Scientist: The target is the manganese transport regulator from Bacillota. Its site combines a helix end with neighbouring loops and short strands, and the binder is an 84-residue minibinder.

Target sequence: MPTPSMEDYLERIYTLIQEKGYARVSDIAEALEVQPSSVTKMIQKLDKDEYLIYEKYRGLILTPKGENIGKKLVDRHTLLEEFLRMIGIEDEKLIYQDVEGIEHHLSWESIDAIQRLVMYLKQDKEFIDKFNELKKALDDQDLV

Starting binder: SEEMERSLREAIEEFLRLAAENNVEVTPEILEKFSEDFKPQSEEEIELFGGPEDVSEEDMKGMQEFFAQSIVNFLKRKQAAAAQ

The two are predicted to dock like this:
Amino acid sequence: MPTPSMEDYLERIYTLIQEKGYARVSDIAEALEVQPSSVTKMIQKLDKDEYLIYEKYRGLILTPKGENIGKKLVDRHTLLEEFLRMIGIEDEKLIYQDVEGIEHHLSWESIDAIQRLVMYLKQDKEFIDKFNELKKALDDQDLV
Amino acid sequence: SEEMERSLREAIEEFLRLAAENNVEVTPEILEKFSEDFKPQSEEEIELFGGPEDVSEEDMKGMQEFFAQSIVNFLKRKQAAAAQ
Repeated sequence: MPTPSMEDYLERIYTLIQEKGYARVSDIAEALEVQPSSVTKMIQKLDKDEYLIYEKYRGLILTPKGENIGKKLVDRHTLLEEFLRMIGIEDEKLIYQDVEGIEHHLSWESIDAIQRLVMYLKQDKEFIDKFNELKKALDDQDLV
Repeated sequence: SEEMERSLREAIEEFLRLAAENNVEVTPEILEKFSEDFKPQSEEEIELFGGPEDVSEEDMKGMQEFFAQSIVNFLKRKQAAAAQ
């Protein structure tokens, strides 16, 4: 299983390949706010663990293993953002920060459970409206 | 450098060949992007993947073919997504 740091790299590499067709050291470094030398060290580690292939003549590509995990990680991030929006968090910067802070600490069993909950709640607008009414009522009490 | 410019021309020839084989349209904007992205953008990339002066003729051809195929594959996915 990849570490949280390895997950961040795989998620970003997958996203870059989807957006641009390739993943470049400078783009990865910028997105993750790390030094390019850290990126090259991680690329070598991910290559050793068979998540990607790095070769002088091949550049950087995800293996099927790396691509499958990369897609799952992007889907996880998207799901958690949707969950926070659904329960009433409106600030996109806060949503991003909170998802980045928690996503590596949830088991896949927990992610699957959240996915099922989100799917159910999307079909039940009355529940969402009542949930948001409760939130407002509690917030008004806390203002005192 | 003259070696980088020759390598770029060869990569473009390979890209156009692969694009034609895969029915991928290539606009001037796509060629400009391809040309910019073919060149190494950092010292770390040169150290990791090698630069034109660091590789044999055979290895340089491998780099050209790899990059061209990667961009063709990306464009094919983009075309398939747009058709849906």

How do they meet?

Colleague: All structures and outcomes here are computed, with binding judged from predicted interfaces rather than measured. The binder's helix 2 lies against target residues including Y22, R24 and Y54. Helix 3 runs from the target's Y57–I61 stretch to its E19–Y22 turn.

Scientist: What does K39M+F74Q do, in helices 2 and 3?

Colleague: Predicted affinity decreases. Binder K39 has a backbone hydrogen bond to target R24, and F74 rests on target E19, K20 and G21. The variant cannot be placed reliably, so its contacts are unknown and neither mutation can be singled out.

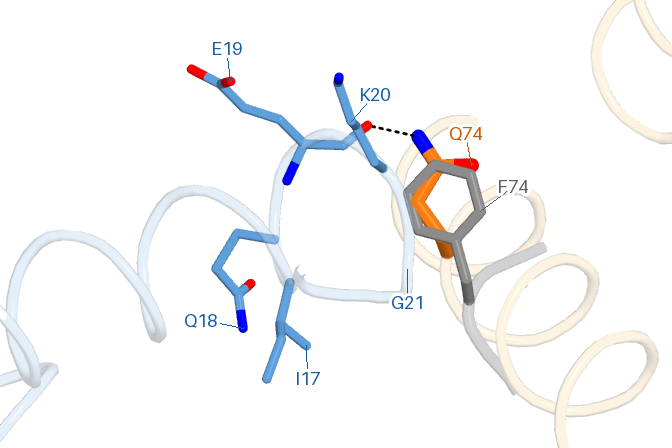
F74Q near target I17–G21, with the old side chain gray, the new one orange and target residues blue. In every panel, a dashed line is a polar contact in that particular model; some don't hold up in repeat predictions, and the text doesn't count them.

Scientist: And L48V+F66L, in the same helices?

Colleague: It comes out behind in the prediction. Binder L48 sits against target I43 and Y54, and F66 against target R58, G59 and I61. Smaller side chains may fill those surfaces poorly, though there is no trustworthy pose to check.

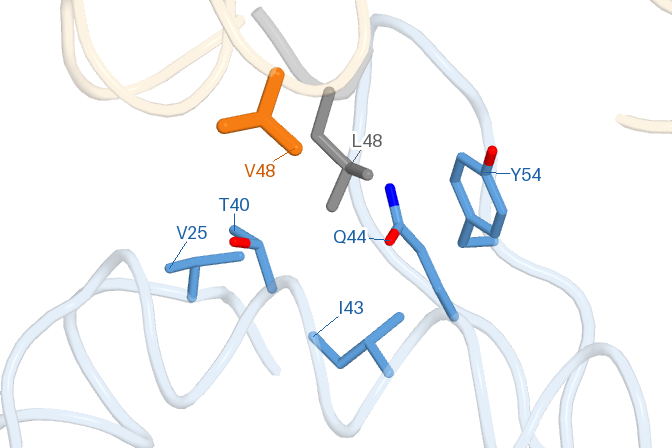
L48V among target V25, T40, I43, Q44 and Y54.

Scientist: What about replacing two aspartates with D37R+D59Y?

Colleague: That is predicted to be damaging. Binder D37, in helix 2, hydrogen-bonds to target Y22, while D59, in helix 3, touches target Y57. Arginine might be repelled by target K20 and R24, but the variant's placement is uncertain.

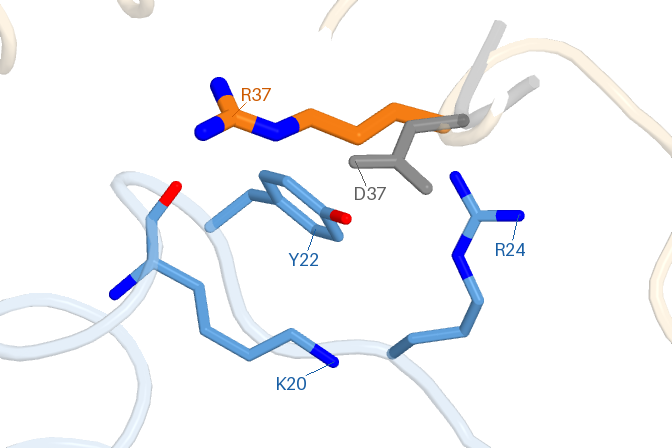
D37R laid onto the earlier pose, beside target K20, Y22 and R24.

Scientist: How does F38P+F74E fare?

Colleague: It is inferior by the score, with no dependable binding mode. Binder F38 only grazes target R24, but proline could distort helix 2. Glutamate at 74 could also bring like charge near target E19.

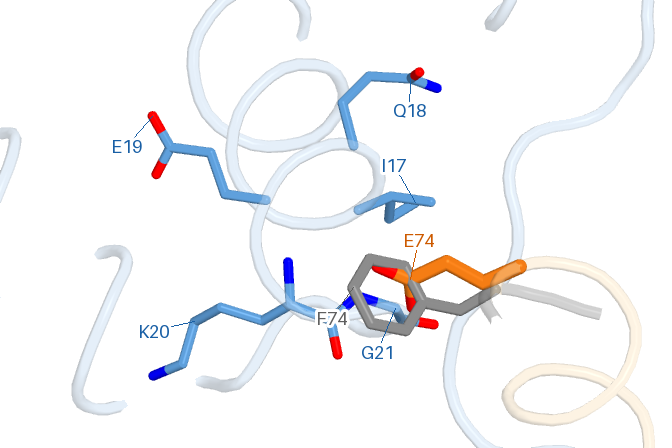
F74E laid onto the earlier pose, near target I17–G21.

Scientist: What happens with F49H+D54E, in helix 2 and the following loop?

Colleague: Predicted affinity increases greatly, and this becomes the parent sequence on which further steps build. Binder F49 lies against target Y54 and G59; H49 keeps Y54, reaches K56 and hydrogen-bonds to the target's Y57 backbone. Binder Q41 also leaves target R24 for Y54 and Y57. A ring that can hydrogen-bond plausibly suits this exposed backbone. Binder position 54 makes no lasting contact either way, although its contribution is not separated.

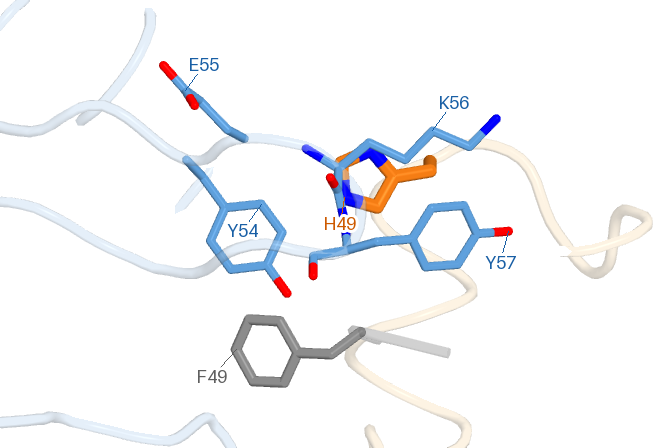
F49H near target Y54–Y57, with the old binder laid onto the new pose.

Scientist: And L48W+H49D?

Colleague: The pair falls behind the parent sequence in the prediction. Binder W48 keeps leucine's contacts with target T40, I43 and Y54 but loses Q44. D49 touches only target K56, giving up the Y54 packing and Y57 backbone bond, which may explain the decline.

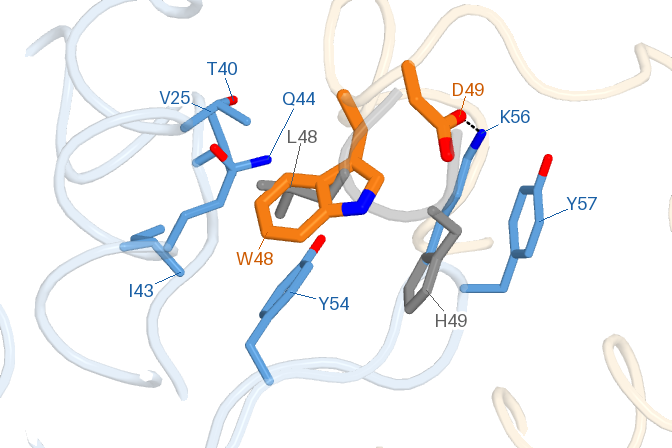
L48W+H49D among target V25, T40, I43, Q44, Y54, K56 and Y57.

Scientist: What does L48V+F67E give?

Colleague: A decrease in predicted affinity, in a different pose. Binder V48 holds none of leucine's contacts steadily. In helix 3, F67 leans on target Y22, whereas E67 forms a salt bridge with target R24 and bonds to the V25 backbone. Those polar contacts apparently do not offset the losses.

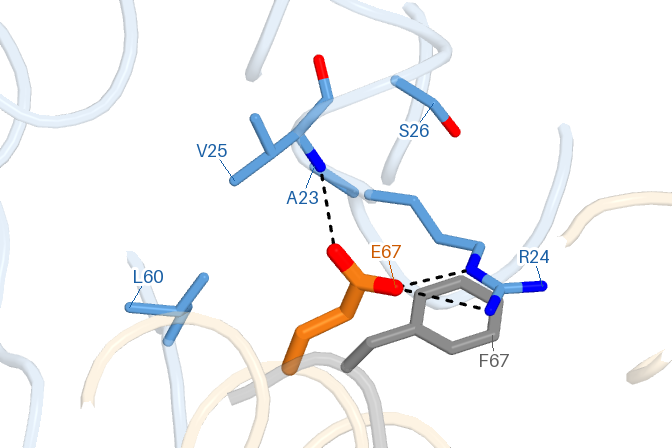
F67E near target A23–S26 and L60, with the old binder laid onto the new pose.

Scientist: How about D37E+H49F?

Colleague: By the score, it is inferior. The longer binder E37 adds salt bridges to target K20 and R24 but approaches the target's negative D27. F49 returns to target Y54 and G59 without the Y57 backbone bond. That fits a preference for histidine, without isolating it.

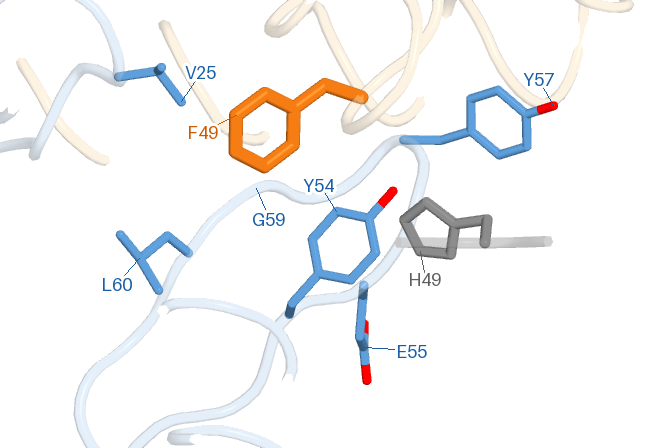
H49F near target V25, Y54, E55, Y57, G59 and L60, with the old binder laid onto the new pose.

Scientist: And L48V+G62D?

Colleague: This step is predicted to be damaging. Binder G62, in helix 3, hardly reaches the target, and D62 gains a salt bridge to target R58. However, V48 retains only target T40 and Y54, losing I43 and Q44. Valine may be too short, though it always arrives with another mutation.

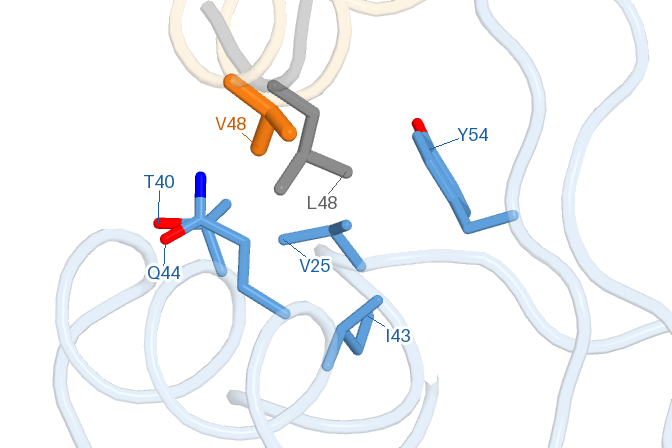
L48V beside target V25, T40, I43, Q44 and Y54.

Scientist: What does V55N do alone, in the loop before helix 3?

Colleague: Predicted affinity decreases sharply. Binder V55 nestles against target Y57, while N55 merely brushes target K56. Binder Q41 also loses target Y54 and Y57. The likely lesson is that the Y57 ring needs a nonpolar neighbour here.

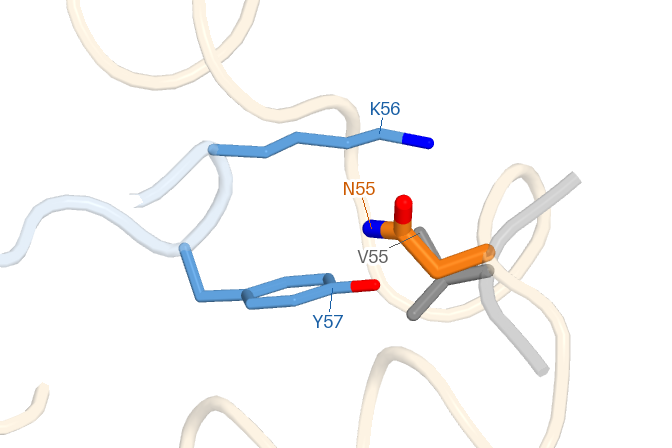
V55N beside target K56 and Y57.

Scientist: And F38I, in helix 2?

Colleague: It comes out ahead in the prediction and joins the parent sequence. Direct contacts do not explain why: binder F38 skims target R24, and I38 touches nothing on the target consistently. The effect may come from resettling the helix. Binder Q41 and E44 now meet target R24, and E44 bonds to the target's V25 backbone, while binder D37 loses contacts with Y22 and R24.

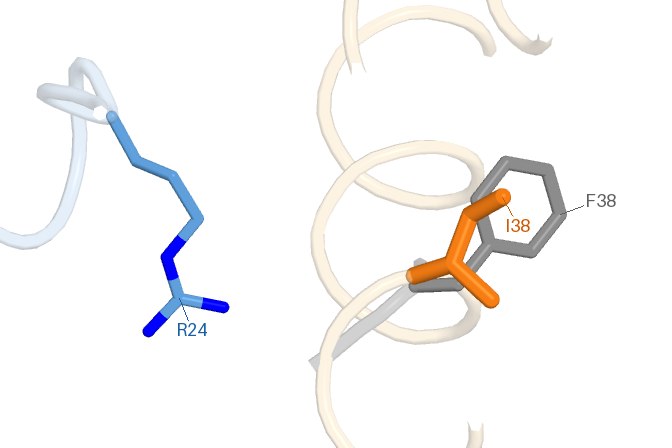
F38I near target R24.

Scientist: What follows from E45L+F66E?

Colleague: It is predicted to be severely damaging, and no reliable pose emerges. Binder E45 hydrogen-bonds to target Y54 and the Y57 backbone, which a leucine side chain cannot do. F66 covers target R58 through I61, a surface glutamate probably fits poorly. Either loss could be responsible.

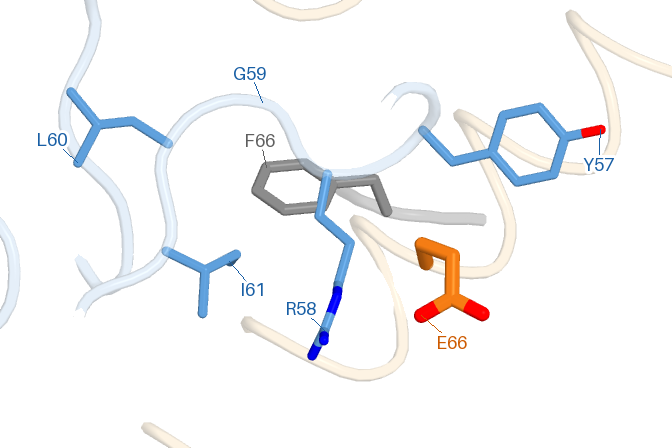
F66E against target Y57–I61.

Scientist: What about F74Q by itself?

Colleague: It is far inferior by the score. Binder F74 spans target E19, K20 and G21; Q74 instead touches Q18 and G21 and bonds to the Q18 backbone. The pose shifts, and binder E44 loses its packing with target R24 and its backbone partners V25 and S26. That distant loss may be much of the cost.

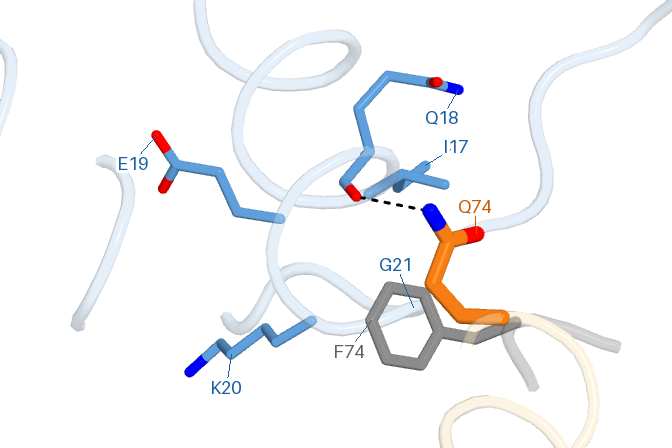
F74Q beside target I17–G21.

Scientist: And A81R, near the end of helix 3?

Colleague: Predicted affinity is essentially unchanged, so the parent sequence stays. Binder A81 has no stable contact and R81 only brushes target Q18, suggesting a peripheral position.

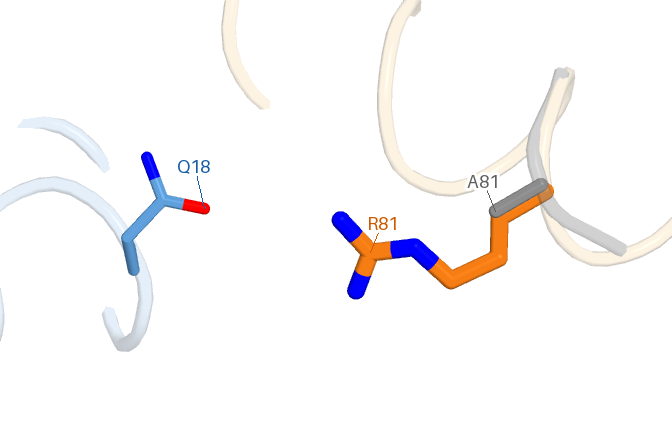
A81R near target Q18.

Scientist: How does Q41W+F74Q do?

Colleague: It is superior by the score, and both mutations enter the parent sequence. Binder Q41 touches target R24, while the broad W41 ring covers both Y22 and R24. Q74 now preserves phenylalanine's contacts with target E19, K20 and G21 and bonds to the E19 backbone. Only Q41W distinguishes this from the lone F74Q variant, so tryptophan accounts for the turnaround, perhaps by holding a pose that suits glutamine. Whether Q74 beats F74 alongside W41 is untested.

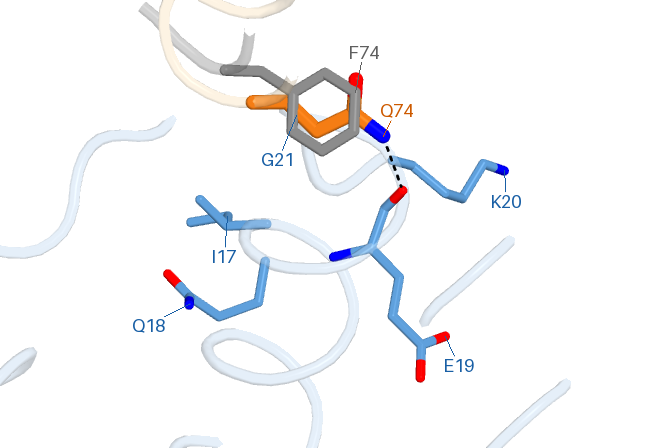
F74Q with target I17–G21.

Scientist: What about S70A+A81R, both in helix 3?

Colleague: The pair is predicted to be tolerated, with no clear gain, and is not kept. Serine and alanine at binder position 70 both scarcely reach target G21, and R81 again just grazes target Q18.

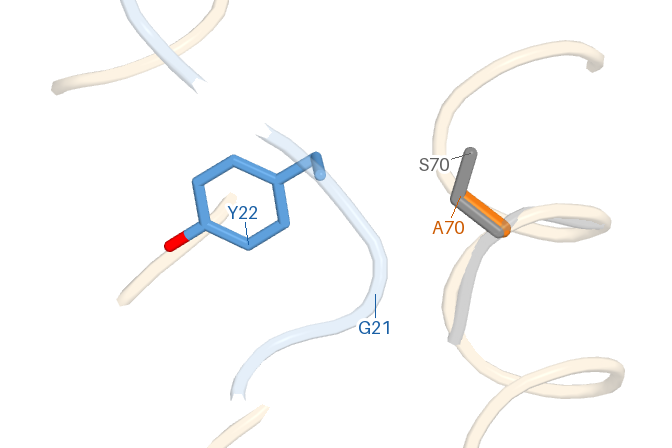
S70A near target G21 and Y22.

Scientist: Which design is best overall?

Colleague: The one carrying F38I+Q41W+F49H+D54E+F74Q. It comes out far ahead of the start in the prediction, with a confidently modelled interface.

Its sequence: SEEMERSLREAIEEFLRLAAENNVEVTPEILEKFSEDIKPWSEEEIELHGGPEEVSEEDMKGMQEFFAQSIVNQLKRKQAAAAQ

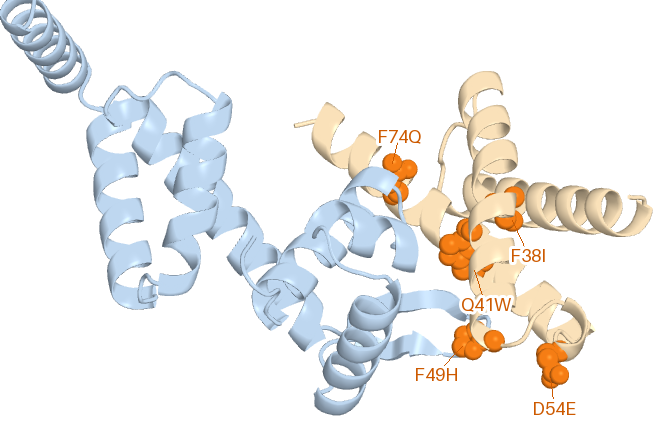
The whole final complex, with the target pale blue, the binder pale orange and side chains that differ from the start as orange spheres.

Scientist: So what does this target want from a binder?

Colleague: The predictions favor packing around its tyrosines, combined with hydrogen bonds to its exposed backbone. In binder helix 2, that means a large aromatic at 41 for target Y22 and R24, and histidine at 49 for target Y54, K56 and Y57. Glutamates at 44 and 45 supply hydrogen bonds, the first to target V25 and S26, the second to Y54 and Y57. Isoleucine is favored over phenylalanine at 38, apparently indirectly.

Further along, binder V55, D59 and M63 surround target Y57, F66 covers target R58–I61, and F67 and I71 meet target Y22. Binder Q74 and R77 bond to the target's helix end, but glutamine at 74 comes out ahead only with W41.

The predictions argue against the polar asparagine at 55. Less directly, since the evidence comes from pairs, they discourage resizing L48, replacing E45, H49 or F66, putting proline in helix 2, and adding salt bridges at the expense of existing packing and backbone bonds.